Substitutions at an antibody's interface with thioredoxin

The antibody covered a patch of bacterial thioredoxin made of the loop bearing the active-site tryptophan, a neighboring helix, and further loops offering both hydrophobic side chains and exposed backbone. Every structure and effect described here came from computational prediction, and none was confirmed by experiment.

The target sequence: MSQVASVGEGNFETEVVQASEVVVVDFWAEWCSPCKMLSPVLDKVASRYEGKLKVVKCNIDENNDIAAKYAIYSIPNLVFFRDGQVVNQAVGYMGEAQLAAKVDEVLES

The starting antibody Fv: VH: EVQLQQSGAELVKPGASVKISCKASGYTFTKYFMNWVKQSRGKSLEWIGYIYPDIGKTNYNQRFKGKATLTVDKSSSTAYIQLNSLTSEDSAVYYCARNDRRLFGAFGYWGQGTSVTVSS VL: DIVMTQTTSSLSASLGDRVTISCRASQDISGYLNWYQQKPDGTVKLLLYYASHLESGVPSRFSGSGSGTDYSLTISNLEPEDIATYYCQQSRRLPFTFGGGTKLEIK

The two are predicted to dock like this:
Amino acid sequence: MSQVASVGEGNFETEVVQASEVVVVDFWAEWCSPCKMLSPVLDKVASRYEGKLKVVKCNIDENNDIAAKYAIYSIPNLVFFRDGQVVNQAVGYMGEAQLAAKVDEVLES
Amino acid sequence: EVQLQQSGAELVKPGASVKISCKASGYTFTKYFMNWVKQSRGKSLEWIGYIYPDIGKTNYNQRFKGKATLTVDKSSSTAYIQLNSLTSEDSAVYYCARNDRRLFGAFGYWGQGTSVTVSS
Amino acid sequence: DIVMTQTTSSLSASLGDRVTISCRASQDISGYLNWYQQKPDGTVKLLLYYASHLESGVPSRFSGSGSGTDYSLTISNLEPEDIATYYCQQSRRLPFTFGGGTKLEIK
């Protein structure tokens, strides 16, 4: 069972833009095999960084306008938000160590 | 049917500017990234940048910042590239190409190319 | 930038042959590797995306394989219309980058 909550048109503003933590949004779709491989990695990262990083996911087929707003050209696409602003982005699958290093980089900056 | 129709060949003098058009049809223009690609004679393809027409968001290959400016006209479903301060190094064929999220960012449709020749 | 390398710039083969074109990335691109065909008249067409997915309308004699940094395009049963230059391209990271191309000629 995934620990990562879904966001979309109804709650993206409150859960991502207005969040006090750094938020990483996983932009994904059902047809995307590497997105499915990334899901358990994100579950681990969510647990590891509880209290420091908020991890959510956004289905691009269900939320085309949000995907367009953030210029999602390919998936999986991890977009990092701080104080409602995009501060980092990464495209493609990565393992837990790689993702943790990316998260540490964003949290330190 | 998706089509990308580019404007015709350009013969220009050094120091001038040129603007190439790419008219899109057969799909919702604002929902896909439009990319521009340069090919110098006998050489590989270089990605110049993209524009996302809905919001005008651009991203440029660093090598082309200051050289290229990407714009769109949403009402005519047309993308443009303007090339400034032309030199012989800018002589090339320029392509527009649409990428697609469902193709994992691959460029599924290409324009026919526009030849730019900068006379020395 | 991720450098894409096609070490073979030109390849001659006979009709009916099986040919393989190689492409290497300077870092892991996790399968975000696409193949394009450029005909002599300059027309560019997507053949394969995400390493091994065949684009609609492309003959099944074209196939792709690879992972990590090493990828290949295979053309089985070479036909005259396959005379073209083949480019690999990564779409994992900006800037998008292309290989140097492999020109395929018929003996």
């Amino acid at each position: 069972m995934s620990q990562v909550a879904s966001v979309g048109e109804g709650n993206f503003e409150t859960e991502v833009v207005q969040a006090s933590e750094v938020v990483v949004v996983d932009f994904w779709a059902e047809w995307c095999s590497p997105c499915k491989m990334l899901s358990p990695v994100l579950d681990k990262v969510a647990s590891r960084y509880e209290g420091k990083l908020k991890v959510v996911k956004c289905n691009i087929d269900e939320n085309n306008d949000i995907a367009a707003k953030y210029a999602i050209y390919s998936i999986p696409n991890l977009v990092f938000f701080r104080d409602g602003q995009v501060v980092n982005q990464a495209v493609g699958y990565m393992g837990e160590a790689q993702l943790a290093a990316k998260v540490d980089e964003v949290l330190e900056s | 049917e998706v089509q990308l129709q580019q404007s015709g060949a350009e013969l220009v003098k050094p120091g001038a500017s040129v603007k190439i058009s790419c008219k899109a049809s057969g799909y919702t223009f604002t929902k896909y990234f439009m990319n521009w690609v340069k090919q110098s004679r006998g050489k590989s393809l270089e990605w110049i940048g993209y524009i996302y027409p809905d919001i005008g968001k651009t991203n440029y290959n660093q090598r082309f910042k200051g050289k290229a400016t990407l714009t769109v006209d949403k009402s005519s479903s047309t993308a443009y590239i303007q090339l400034n301060s032309l030199t012989s190094e800018d002589s090339a064929v320029y392509y527009c190409a649409r990428n697609d999220r469902r193709l994992f960012g691959a460029f599924g449709y290409w324009g026919q190319g526009t030849s730019v020749t900068v006379s020395s | 930038d991720i450098v894409m390398t096609q070490t073979t710039s030109s390849l001659s083969a006979s009709l009916g042959d099986r040919v393989t074109i190689s492409c290497r990335a300077s870092q892991d691109i996790s399968g975000y590797l696409n193949w394009y065909q450029q005909k002599p008249d300059g027309t560019v067409k997507l053949l394969l995306y995400y390493a091994s997915h065949l684009e609609s309308g492309v003959p099944s004699r074209f196939s792709g394989s690879g992972s990590g940094t090493d990828y290949s395009l295979t053309i089985s049963n070479l036909e005259p219309e396959d005379i073209a230059t083949y480019y690999c391209q990564q779409s994992r990271r900006l800037p998008f980058t292309f290989g140097g191309g492999t020109k395929l000629e018929i003996k």

Numbering runs sequentially along each chain, without an antibody numbering scheme. Antibody residues are labelled VH or VL, and unlabelled residues belong to thioredoxin. Each round began from the parent, the best design up to that point.

Round 1 combined VH p.Lys31Tyr with VL p.Tyr32Asn, and the predicted grip on the target was far looser than before. VL Tyr32 had hydrogen-bonded to the Ile75 backbone and rested against Gly92, whereas VH Lys31 had only grazed Asn64. Losing the tyrosine seemed the likelier cause, but the variant could not be placed reliably, so its contacts were unknown.

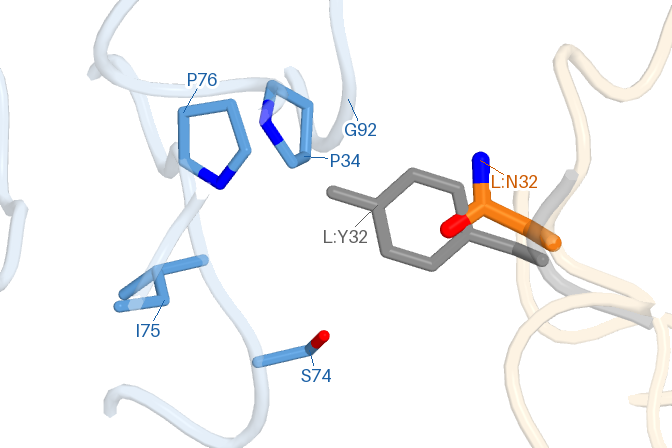
VL p.Tyr32Asn overlaid on the parent's pose near Ser74, Ile75 and Gly92, with the old side chain gray, the new one orange and target residues blue. Dashes in these pictures mark polar contacts in a single prediction; the description keeps to bonds found in a majority of the models.

Round 2 tried VH p.Arg101Trp with VL p.Arg92Tyr, in sum a predicted improvement. VH Arg101 had lain against Ile60, Ile72 and Tyr73, bonding to the Ile72 backbone. The tryptophan spread across Trp31, Ile60, Asp61, Ser74 and Ile75 and made a backbone-to-backbone hydrogen bond with Tyr73. Its broad ring plausibly suited this largely hydrophobic patch, although VH Arg102 lost its Trp31 contact and Asp61 salt bridge. VL Tyr92 settled on Gly92, giving up the arginine's bonds to the Val91 and Tyr93 backbone, while VL Arg93 picked up the bond to Val91. Both substitutions were carried forward.

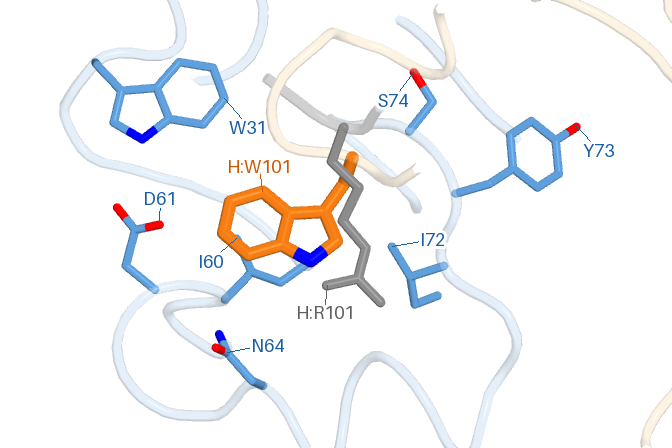
VH p.Arg101Trp among target residues Trp31, Ile60, Asp61, Ile72 and Tyr73.

In round 3, the variant with VH p.Ile55Gln and VL p.Tyr32Asn was predicted to bind worse. VH Gln55 remained peripheral, as the isoleucine had been, just brushing Ala68 and Lys69. VL Asn32 kept no stable contact, probably being too short to reach Ile75 and Gly92 as the tyrosine had. The parent was retained.

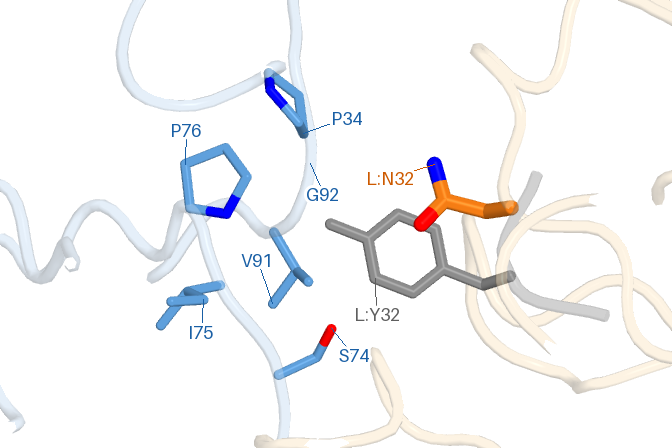
VL p.Tyr32Asn beside target residues Ser74, Ile75, Val91 and Gly92.

When round 4 introduced VH p.Lys57Ala and VL p.Phe96Leu, the modelled complex was much weaker. VH Lys57 had only skimmed Ala71, but VL Phe96 had pressed against Tyr73, and neither replacement held a contact. VH Trp101 also lost its hold on Tyr73, Ser74 and Ile75. Leucine was perhaps a poor stand-in where aromatic rings had met.

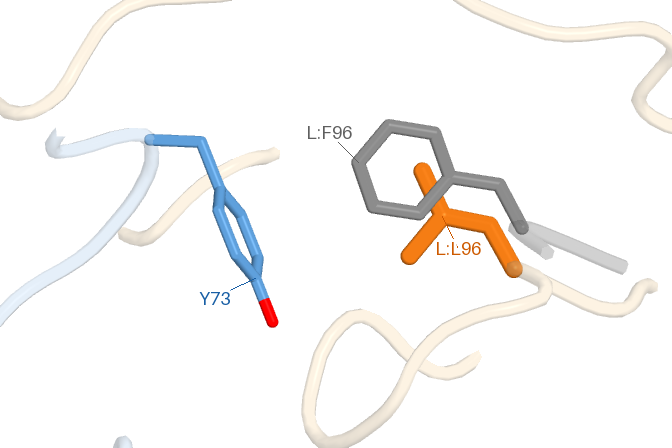
VL p.Phe96Leu next to the target's Tyr73.

Round 5 placed VH p.Asn99Leu and VH p.Phe104Gln in the parent, shifting predicted binding favorably. VH Phe104 had covered Trp31, Cys32 and Pro34. The glutamine kept the main-chain bond to Ser74 but lay against Ile75 and hydrogen-bonded to its backbone, a natural role for an amide. VH Leu99, like the asparagine, made only glancing contact with Tyr73. Elsewhere, VH Phe33 moved from Ala71, Ile72 and Tyr73 to Ala68, and VH Asp54 came close to the similarly charged Asp65. The pair entered the parent together, their separate contributions unresolved.

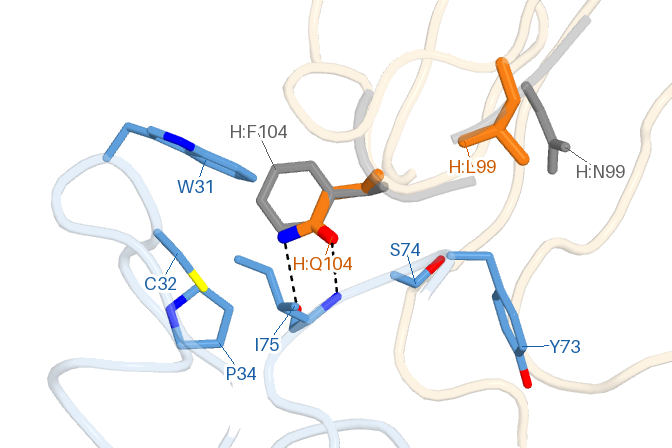
VH p.Phe104Gln and VH p.Asn99Leu with target residues Trp31, Pro34, Tyr73, Ser74 and Ile75.

Round 6 brought VL p.Ser91Val and VL p.Tyr92Asp, and the computed grip became far looser. The backbone of VL Ser91 had hydrogen-bonded to Ser74, but valine merely brushed that loop. VL Asp92 kept a backbone bond to Tyr73 while losing the tyrosine's contact with Val91, a nonpolar partner ill suited to a carboxylate. VH Gln104 also lost its Ser74 bond, suggesting a disturbance across both chains.

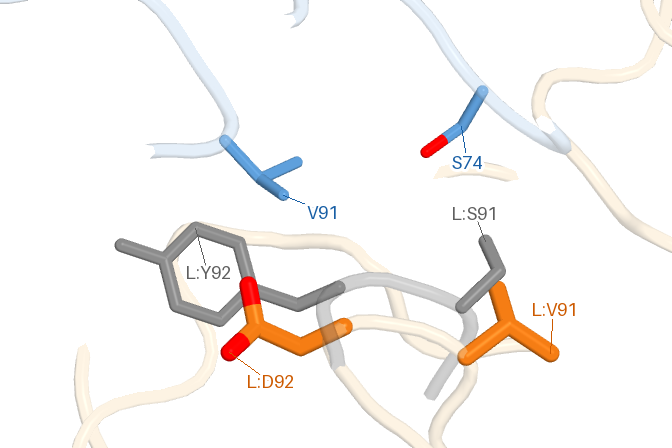
VL p.Tyr92Asp and VL p.Ser91Val near the target's Ser74 and Val91.

Round 7 paired VH p.Asn59Val with VL p.Ser91Asp, amounting to a large predicted setback. The VH substitution removed only a faint touch on Ala71. VL Asp91 lost the bond to Ser74, and VH Gln104 no longer nestled against Ile75. As with valine, a side chain larger than serine may have kept the backbone from approaching closely.

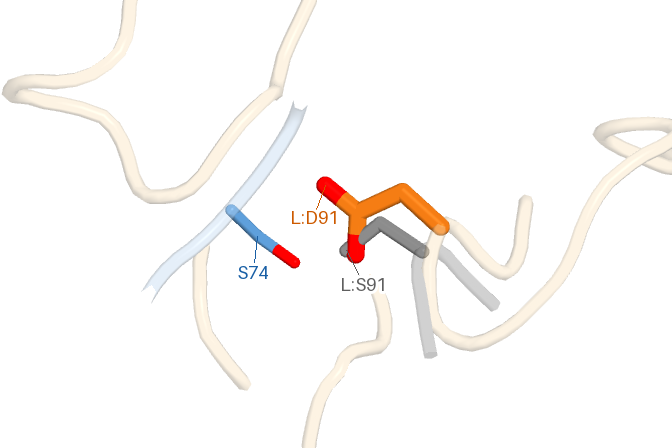
VL p.Ser91Asp beside the target's Ser74.

The round 8 variant, with VH p.Arg102Leu and VL p.Tyr92His, was expected to bind much worse. The substituted residues offered little explanation: leucine lay on Trp31 as arginine had in this parent, and histidine kept the tyrosine's contacts while adding a bond to the Val91 backbone. The losses fell elsewhere, between VH Lys31 and Asp65, VH Gln104 and Ser74, and VL Tyr50 and Pro34.

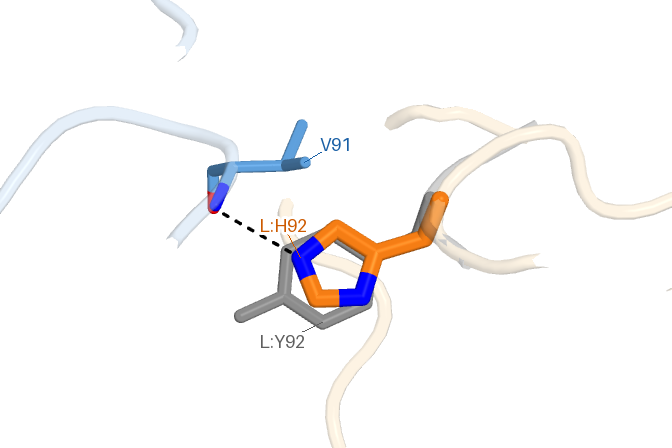
VL p.Tyr92His next to the target's Val91.

With VH p.Tyr52Met and VL p.Tyr92Trp introduced in round 9, the predicted complex was far weaker. Methionine met Ala71 in place of Ala68, and VH Asp54 and VH Ile55 lost contacts along the target helix. VL Trp92 lay on Gly92, giving up both Val91 and the backbone bond to Tyr73. Both replacements found something to touch, but apparently at the expense of the existing fit.

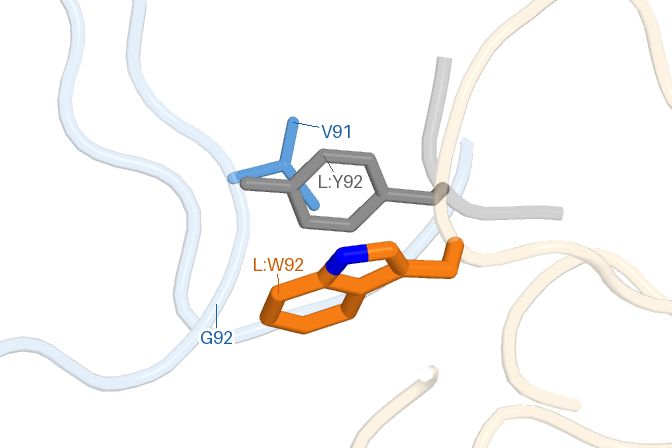
VL p.Tyr92Trp with target residues Val91 and Gly92.

Round 10 put VH p.Trp101Arg and VH p.Gln104Pro into the parent, shifting predicted binding sharply for the worse. No dependable model of the complex emerged. In the parent, VH Trp101 had spanned Trp31, Ile60, Asn64, Ala67 and Tyr73, and VH Gln104 had bonded to Ser74 and Ile75. Arginine removed the broad ring, while proline lacked both a backbone NH and a side-chain amide, so either could have contributed.

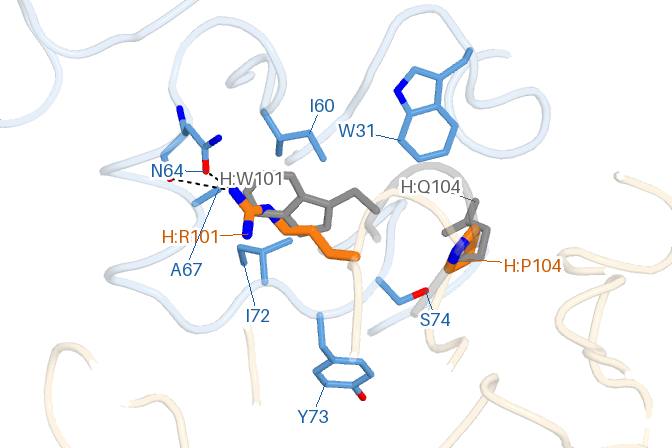
VH p.Trp101Arg and VH p.Gln104Pro with target residues Trp31, Ile60, Ile72, Tyr73 and Ser74.

Round 11 tested VH p.Tyr52His and VH p.Leu99Trp, and the modelled grip was much looser than the parent's. Histidine preserved the Ala68 contact, and VH Trp99 leaned on Ile72 and Tyr73, where leucine had scarcely reached. However, VH Trp101 came off Tyr73, and VH Asp54 and VH Ile55 came off Asp65. The added bulk may have displaced its neighbors.

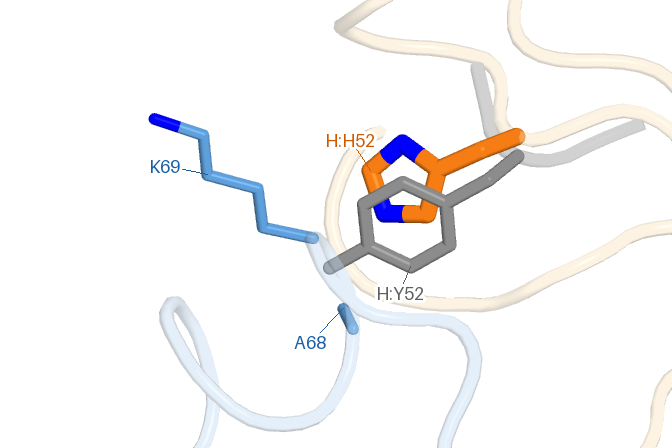
VH p.Tyr52His near the target's Ala68 and Lys69, with the parent overlaid on the variant's pose.

For round 12, VH p.Tyr50Gly with VL p.Tyr92Leu, the prediction was a neutral change. Glycine gave up only a marginal contact with Ala71. VL Leu92 lost the backbone bond to Tyr73 but still covered Val91, as a hydrophobic side chain readily could. New Tyr73 contacts from VH Phe33 and VH Asn59 may have compensated. The parent stayed unchanged.

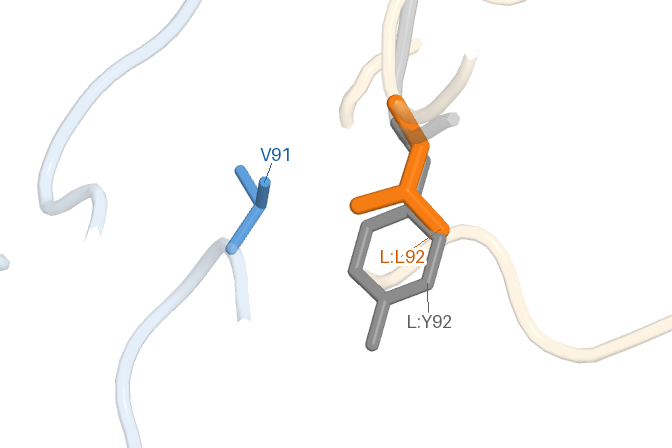
VL p.Tyr92Leu beside the target's Val91.

Placed in the parent in round 13, VH p.Gly105Pro and VL p.Ser91Met shifted computed binding very unfavorably. Both original residues had hydrogen-bonded through their backbones, VH Gly105 to Tyr73 and VL Ser91 to Ser74. The variant's position on the target was too uncertain to read, but rigid proline and long methionine plausibly obstructed that close approach.

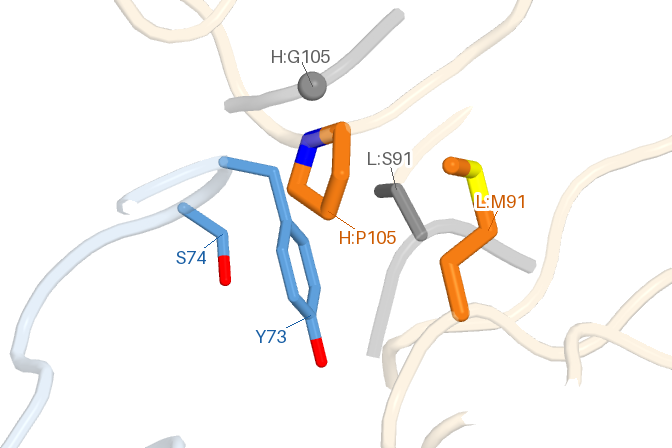
VH p.Gly105Pro and VL p.Ser91Met with target residues Tyr73 and Ser74.

When round 14 introduced VH p.Lys31Tyr and VH p.Tyr50Trp, the complex was predicted to be weaker. VH Trp50 engaged Ala71 and Tyr73 more fully than the tyrosine had. But VH Tyr31 replaced neither the lysine's Asn64 contact nor its Asp65 salt bridge, and VH Asp54 and VH Ile55 lost helix contacts too. Those losses seemingly outweighed the new packing.

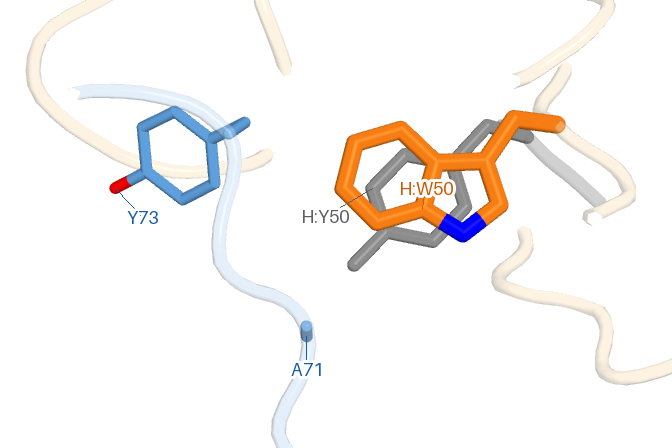
VH p.Tyr50Trp near the target's Ala71 and Tyr73.

In round 15, the variant carrying VH p.Asp54Ser and VL p.Ser30Asn was predicted to bind better. VH Asp54 had held a negative charge beside Asp65, and serine exchanged that likely repulsion for a hydrogen bond. VL Ser30 had made no lasting contact, whereas the longer asparagine bonded to the backbone of Val91 and Tyr93. Either gain could have offset the loss of the VH Lys31 salt bridge and of the contact between VH Lys57 and Lys69. Both substitutions were kept.

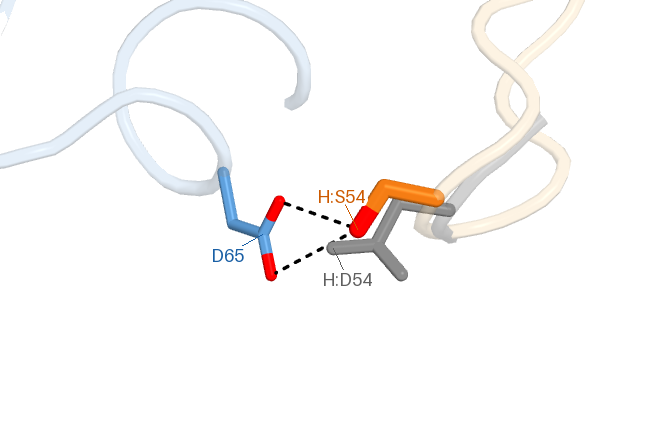
VH p.Asp54Ser next to the target's Asp65.

That variant was the best overall, with a confidently modelled interface and far better predicted binding than the start. It carried p.Asp54Ser, p.Asn99Leu, p.Arg101Trp and p.Phe104Gln in VH, and p.Ser30Asn and p.Arg92Tyr in VL.

The final sequence: VH: EVQLQQSGAELVKPGASVKISCKASGYTFTKYFMNWVKQSRGKSLEWIGYIYPSIGKTNYNQRFKGKATLTVDKSSSTAYIQLNSLTSEDSAVYYCARLDWRLQGAFGYWGQGTSVTVSS VL: DIVMTQTTSSLSASLGDRVTISCRASQDINGYLNWYQQKPDGTVKLLLYYASHLESGVPSRFSGSGSGTDYSLTISNLEPEDIATYYCQQSYRLPFTFGGGTKLEIK

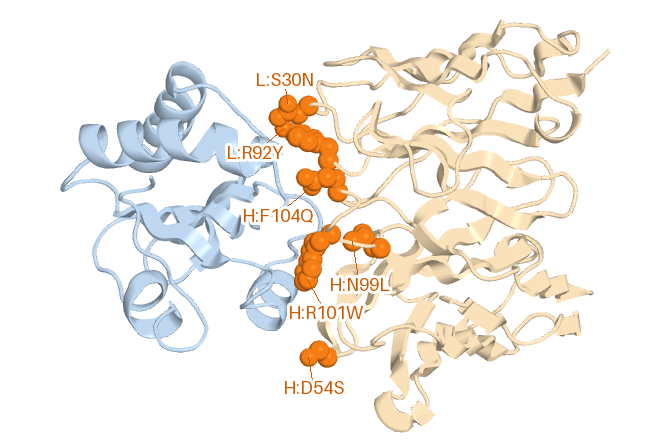
The whole final complex, with thioredoxin pale blue, the antibody pale orange and side chains that differ from the start as orange spheres.

Because substitutions always came in pairs, the preferences of single positions remained inferences. The predictions favored a binder that surrounded the target's Tyr73, Ser74 and Ile75 with packing and hydrogen bonds. That meant tryptophan at VH 101, glutamine at VH 104, aromatic rings at VL 32 and VL 96, and small residues at VH 105 and VL 91, where the backbone did the bonding. Around this core, they favored leucine at VH 99, tyrosine or leucine at VL 92 against Val91, an amide at VL 30 for exposed target backbone, and a small neutral polar residue at VH 54 facing Asp65. They disfavored shortening the VL 32 and VL 96 aromatics, enlarging VL 91, putting proline at VH 104 or VH 105, and adding bulk that gained local contacts at the cost of those along the target helix.